Reshaping a minibinder against Cmr5, mutation by mutation

The starting design was a 75-residue minibinder that laid two helices against a mostly helical patch of Cmr5, a bacterial protein associated with type III-B CRISPR systems. All structures and outcomes here came from structure prediction, and no binding was measured.

Target sequence: MAEKAKHIEQERAEWALKTIRTLKETKDANKKELLSHIRKLPSHIQSSGLAQTLLFYDGKQKRLATELARHLDLLKGNQGNTADAVKELVKSAENVRRKTRDALSAAQWLKRFAEVELEAGDQKQQGAD

Starting binder: SHSKEIEKEIEKILEALKKIFDDKDKELEKAKKSNSNEEERKKAEEEIEKRYSERIREAIFKLDRLLIEEEALHQ

On the binder's first helix, L14, L17 and F21 covered the target's surface from V86 to A93, and D25 formed a salt bridge with target K87. On the second, I60 sat among target A51, Q52, L55 and V86, while L63 and L67 met target V90 and V96. Binder F61, D64 and I68 lined the target's S48 to Q52 stretch, and E70 paired with target R97. A script chose the mutations, and each mutant was compared with the baseline, meaning the best design up to that point.

The first mutant, I to M at position 60, gave a large predicted loss. The isoleucine had packed against target A51, Q52, L55 and V86, but the binder now docked differently, with the methionine on target E9, Q10 and W109. Methionine is also hydrophobic, so the original site may depend on isoleucine's compact, branched shape.

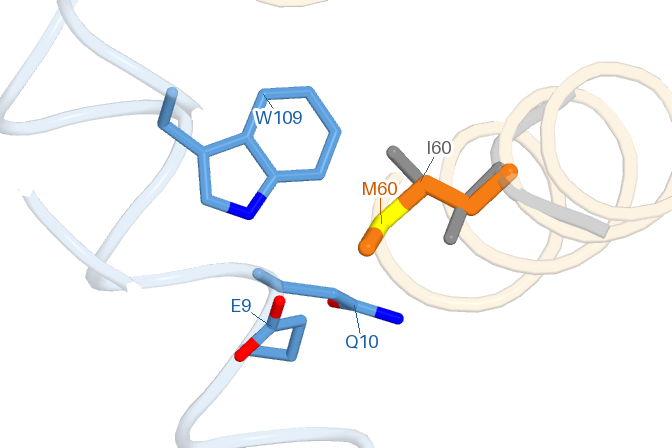
I to M at position 60 near target E9, Q10 and W109, with the old binder laid onto the new pose, the old side chain gray, the new one orange and target residues blue. The close-ups each come from a single predicted structure, whose polar contacts are dashed; the description keeps to bonds found in a majority of the models.

Combining I to Q at position 60 with L to W at position 63 was predicted to destabilize the complex severely. No reliable binding mode emerged. Glutamine brought a polar amide to a largely nonpolar site, and tryptophan added bulk where leucine had rested on target V90. Either could have been responsible.

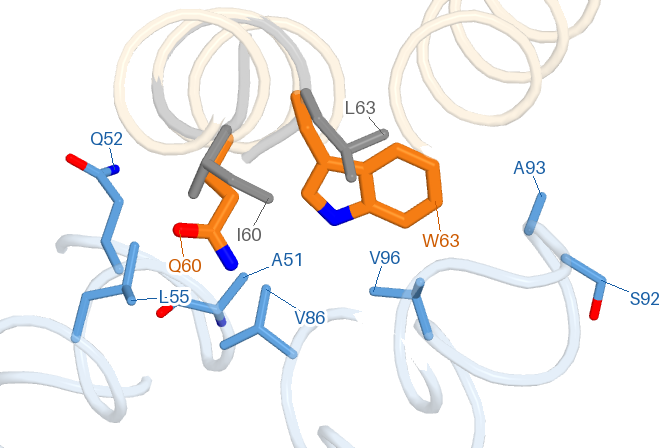
I to Q at position 60 and L to W at position 63, overlaid on the baseline pose with target A51, Q52, L55, V86 and V96.

With E to M at position 7 and E to Q at position 70, predicted affinity fell sharply. The binder could no longer be placed with confidence. E7 had only grazed target R97, whereas E70 had formed a salt bridge with it. Both negative charges near that arginine vanished together, so their separate effects were unknown.

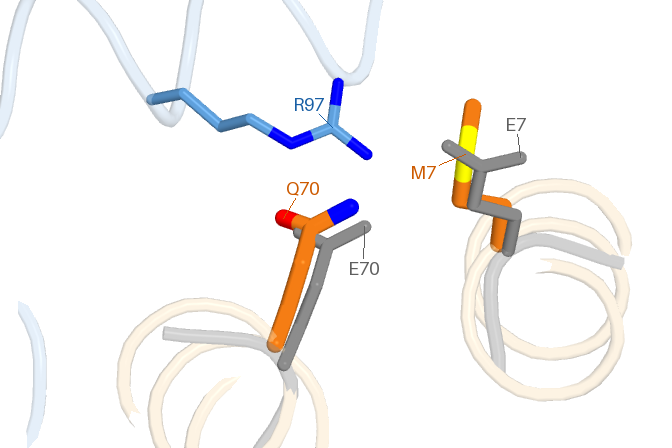
E to M at position 7 and E to Q at position 70, overlaid on the baseline pose beside target R97.

R to M at position 57 made the modelled interaction much weaker. Methionine actually packed against target L55, which the arginine had hardly reached, but binder F61 and D64 stopped packing on target Q52. The new hydrophobic contact may have come at the cost of the fit nearby.

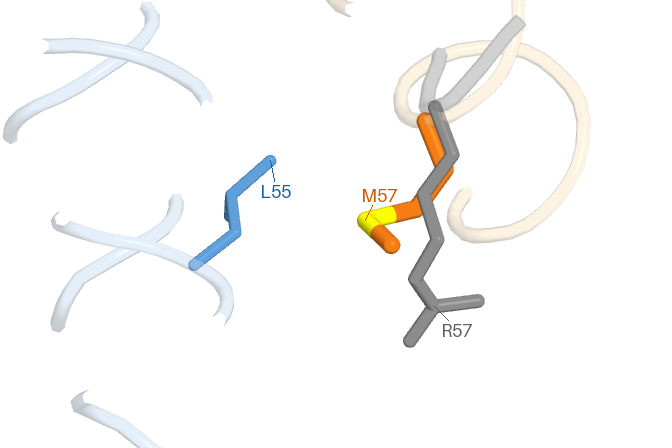
R to M at position 57 beside target L55.

I to Y at position 60 was expected to hurt badly. The isoleucine's contacts around target A51 and V86 gave way to an uncertain pose. A large ring with a polar hydroxyl probably fitted this site poorly, consistent with a preference for a particular shape.

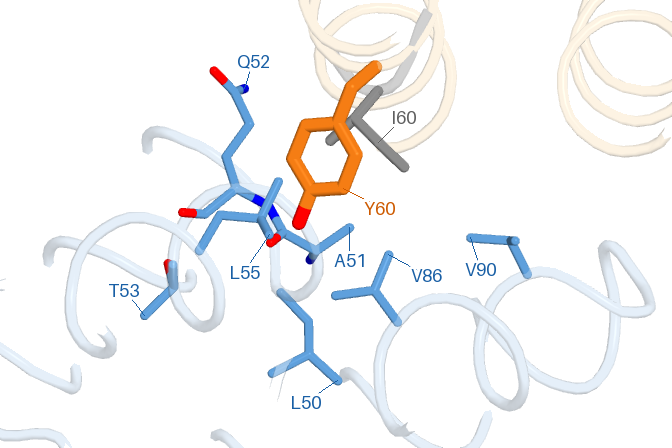
I to Y at position 60, overlaid on the baseline pose among target A51, Q52, L55 and V86.

D to E at position 64 produced a predicted gain. Aspartate had packed against target S48, G49, A51 and Q52 and hydrogen-bonded to the Q52 backbone. Glutamate kept the packing on G49 and A51, bonded to the backbone of L50, A51 and Q52, and also bonded to the Q52 side chain. The first turn of a helix exposes backbone NH groups that suit a negative charge, and the extra methylene probably let the carboxylate reach them. Binder E7 also gained a salt bridge with target R97. This mutant became the baseline.

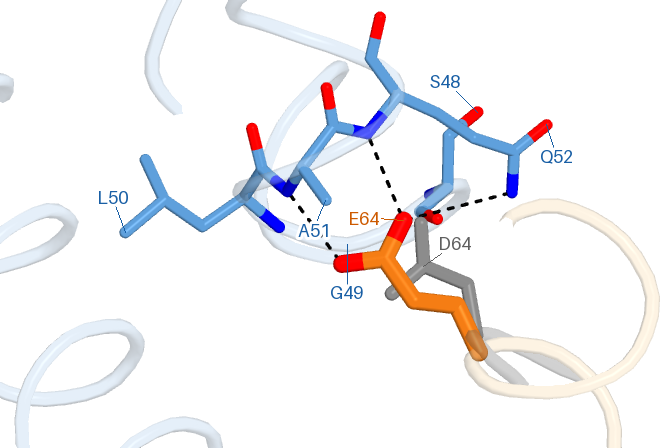
D to E at position 64 with target S48, G49, L50, A51 and Q52.

R to K at position 57 left predicted affinity about the same. In the new baseline the arginine packed on target L55, while lysine only brushed it. Given the earlier methionine result, a long, positively charged side chain may have mattered more here than contact with L55. The arginine stayed.

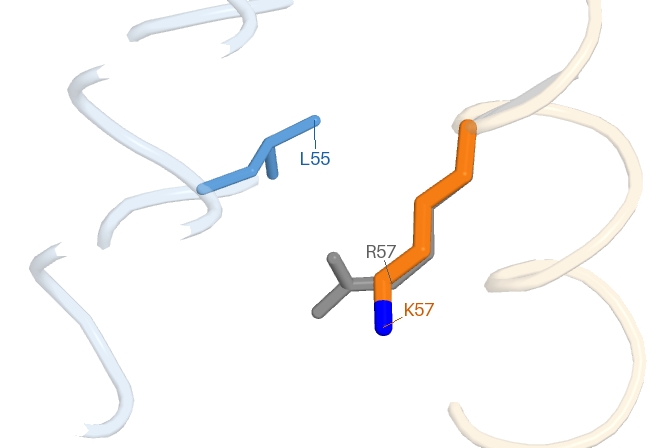
R to K at position 57 beside target L55.

Pairing E to V at position 11 with E to Q at position 64 brought a steep predicted loss. The binder shifted to another pose, where V11 grazed target V116 and Q64 grazed target E9. E11 had made only light contact with target A93, but E64 had held the hydrogen bonds to target L50, A51 and Q52. Losing that carboxylate was a plausible cause, though it was not tested alone.

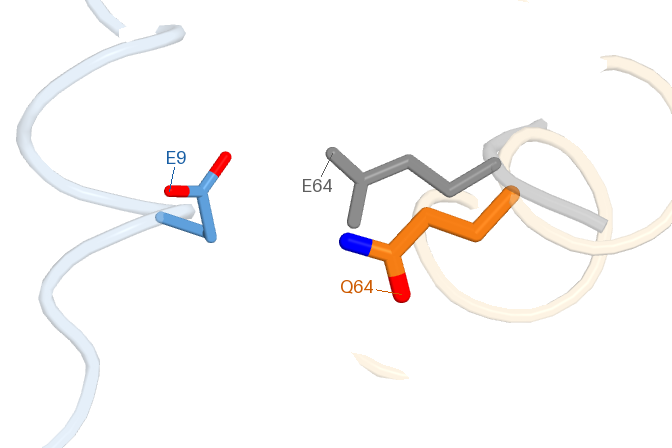
E to Q at position 64 near target E9, with the old binder laid onto the new pose.

For F to H at position 61, the modelled interaction got far weaker. Phenylalanine had lain against target Q52, and the histidine mutant found no dependable pose. Histidine is aromatic but smaller and more polar, which suggested that nonpolar surface counted here.

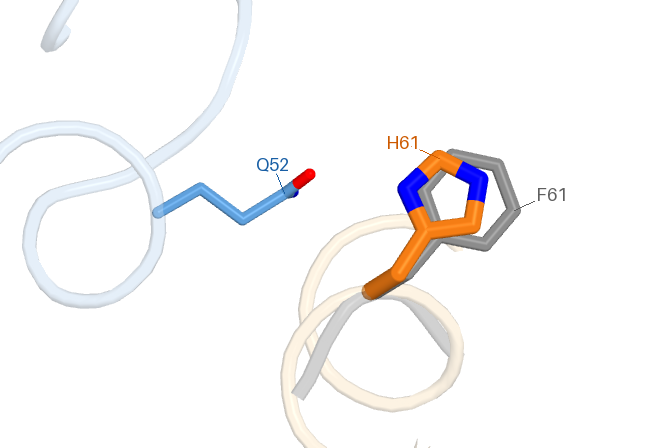
F to H at position 61, overlaid on the baseline pose beside target Q52.

F to Y at position 21, together with E to Y at position 70, made little predicted difference. Y21 kept the contact with target K87 but lost V86, and binder I60 drew away from target Q52 and L55. Y70 packed on target R97 in place of the salt bridge. Binder E71 took over pairing with that arginine as E7 let go, perhaps compensating. Neither mutation was kept.

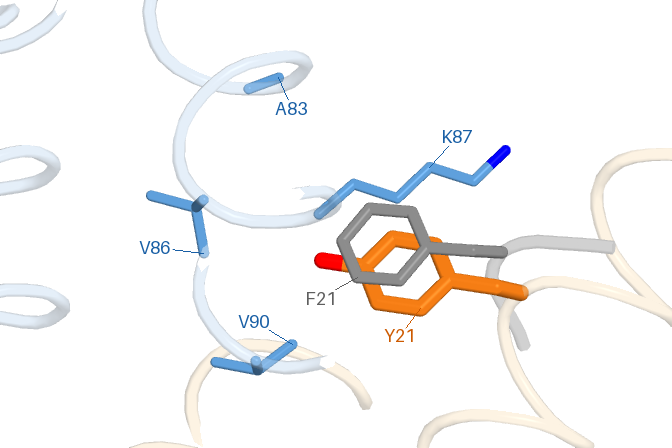
F to Y at position 21 with target A83, V86, K87 and V90.

I to P at position 60 plus E to D at position 70 was predicted to be strongly destabilizing. The binder had no well-defined placement. Proline lacks a backbone NH and tends to kink a helix, here at the residue that had met target A51 and V86. The shorter aspartate may also have struggled to reach target R97.

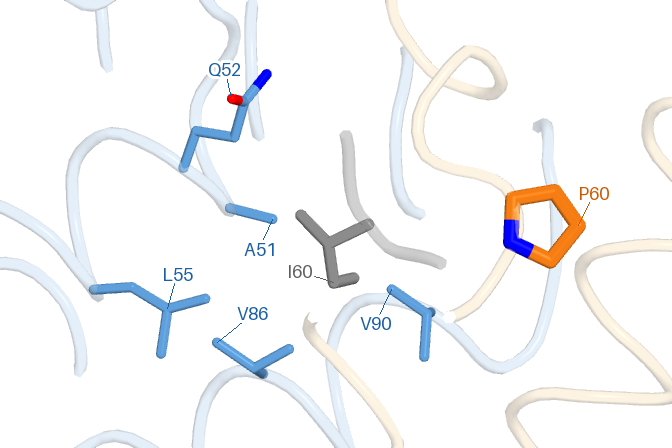
I to P at position 60, overlaid on the baseline pose among target A51, Q52, L55 and V86.

Predicted affinity dropped steeply with E to A at position 7 and F to I at position 21. The pose became uncertain. Alanine could not replace E7's salt bridge with target R97, and isoleucine offered less surface than the ring that had covered target V86 and K87. Their shares of the loss could not be separated.

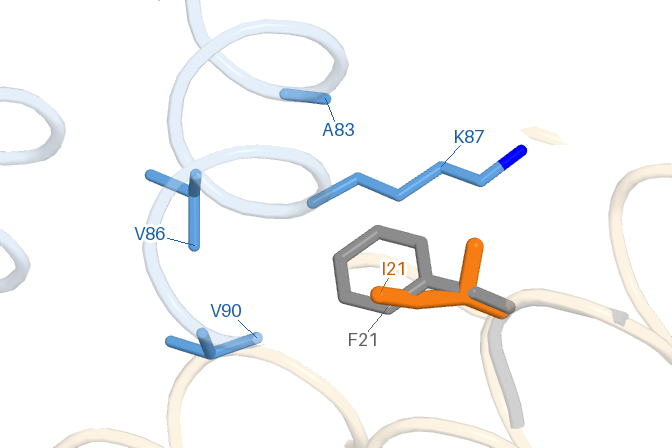
F to I at position 21, overlaid on the baseline pose with target A83, V86, K87 and V90.

F to E at position 21 with F to Q at position 61 was expected to hurt a great deal. The rings had packed on target V86 and K87 and on Q52, respectively. Their polar replacements ended up elsewhere in a changed pose, with E21 paired to target R112 and Q61 against target V116. The new salt bridge apparently did not make up for leaving the original site.

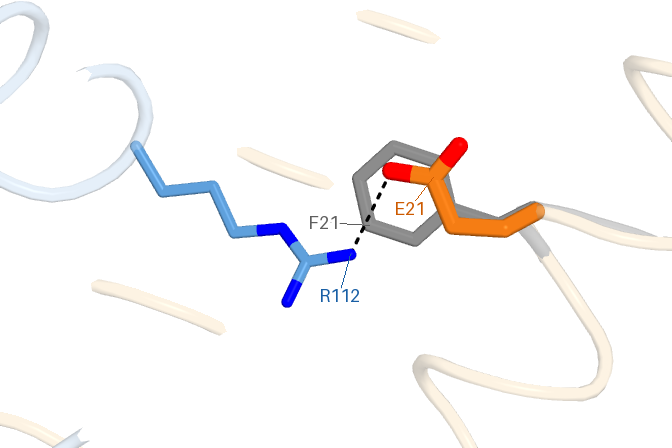
F to E at position 21 near target R112, with the old binder laid onto the new pose.

I to W at position 60, combined with E to D at position 70, led to a large predicted loss. No trustworthy pose remained. Tryptophan was probably too big for the space between target A51, L55 and V86, although shortening the partner of target R97 could also have contributed.

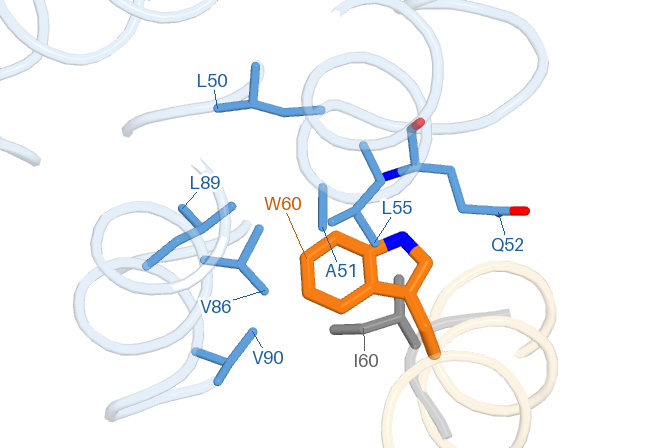
I to W at position 60, overlaid on the baseline pose among target A51, Q52, L55 and V86.

K to R at position 24 and I to F at position 68 were together predicted to stabilize the complex. Lysine had scarcely reached target A83, whereas arginine hydrogen-bonded to target N81 and formed a salt bridge with D84, as its broad guanidinium group is well suited to do. F68 made no consistent target contact, giving up isoleucine's packing on target S48. Elsewhere, binder F21 gained target A83 and binder E49 bonded to N81, while binder D25 came close to the like-charged target D84 and E7 lost its salt bridge. The contacts pointed toward the arginine, but neither mutation was tested alone. Both entered the baseline.

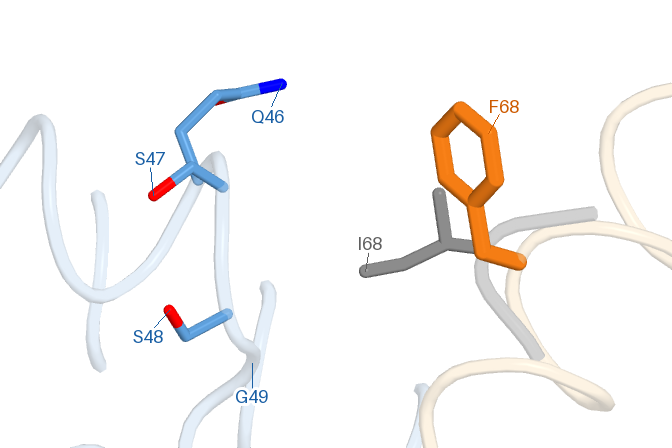
I to F at position 68 near target Q46, S47, S48 and G49.

With F to L at position 61 and L to I at position 63, the modelled interaction weakened drastically. The original residues had packed on target Q52 and V90, respectively, and the mutant had no convincing pose. Both replacements were hydrophobic, so shape may have mattered, but the contacts did not explain the result.

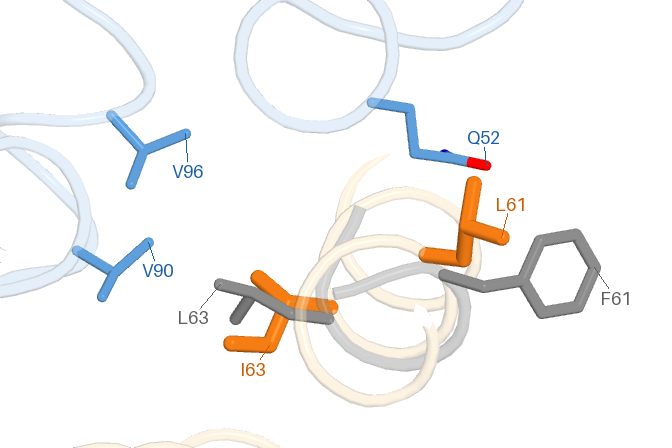
F to L at position 61 and L to I at position 63, overlaid on the baseline pose with target Q52, V90 and V96.

F to M at position 61 was predicted to be roughly neutral. Methionine packed on target Q52 just as phenylalanine had, suggesting that a long nonpolar side chain could stand in for the ring. The baseline kept its phenylalanine.

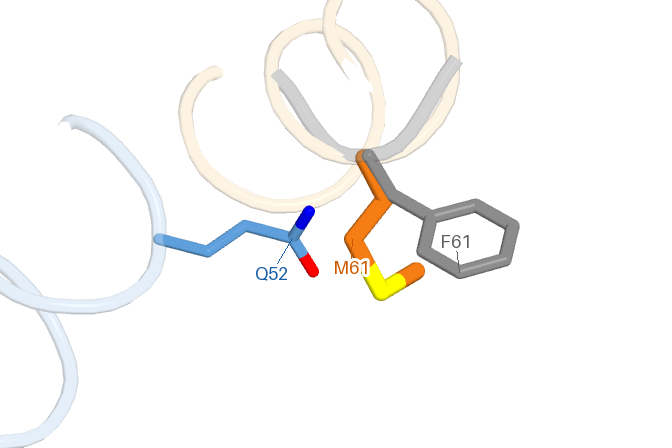
F to M at position 61 beside target Q52.

The best design overall carried D to E at position 64, K to R at position 24 and I to F at position 68. It showed a predicted gain over the start, and its interface was modelled with confidence.

Final binder: SHSKEIEKEIEKILEALKKIFDDRDKELEKAKKSNSNEEERKKAEEEIEKRYSERIREAIFKLERLLFEEEALHQ

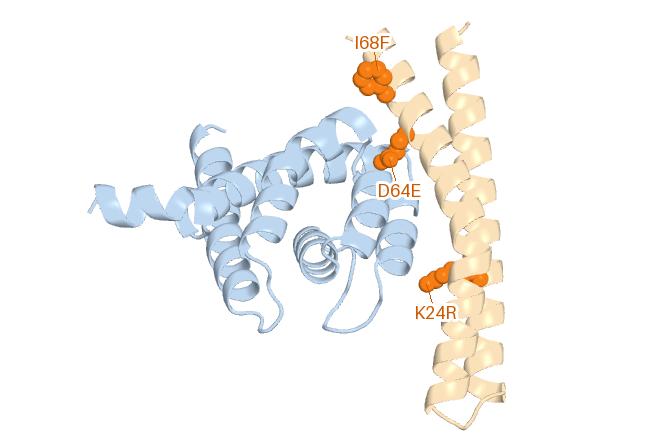
The whole final complex, with the target pale blue, the binder pale orange and side chains that differ from the start as orange spheres.

For this target, the predictions favored a close-fitting hydrophobic center with polar contacts around it. Binder position 60 did best with isoleucine against target A51, Q52, L55 and V86, and position 64 with glutamate reaching the backbone of target L50 to Q52. Position 61 accepted phenylalanine or methionine, and position 21 held up with an aromatic ring near target K87. Binder leucines 14, 17, 63 and 67 covered target V90 to V96, though none was varied alone. At the edges, the predictions favored arginine or lysine at binder position 57, an acidic partner for target R97 and, more tentatively, arginine at 24 facing target N81 and D84. They argued against replacing I60, putting methionine at 57 or histidine at 61, and making the aromatic positions polar.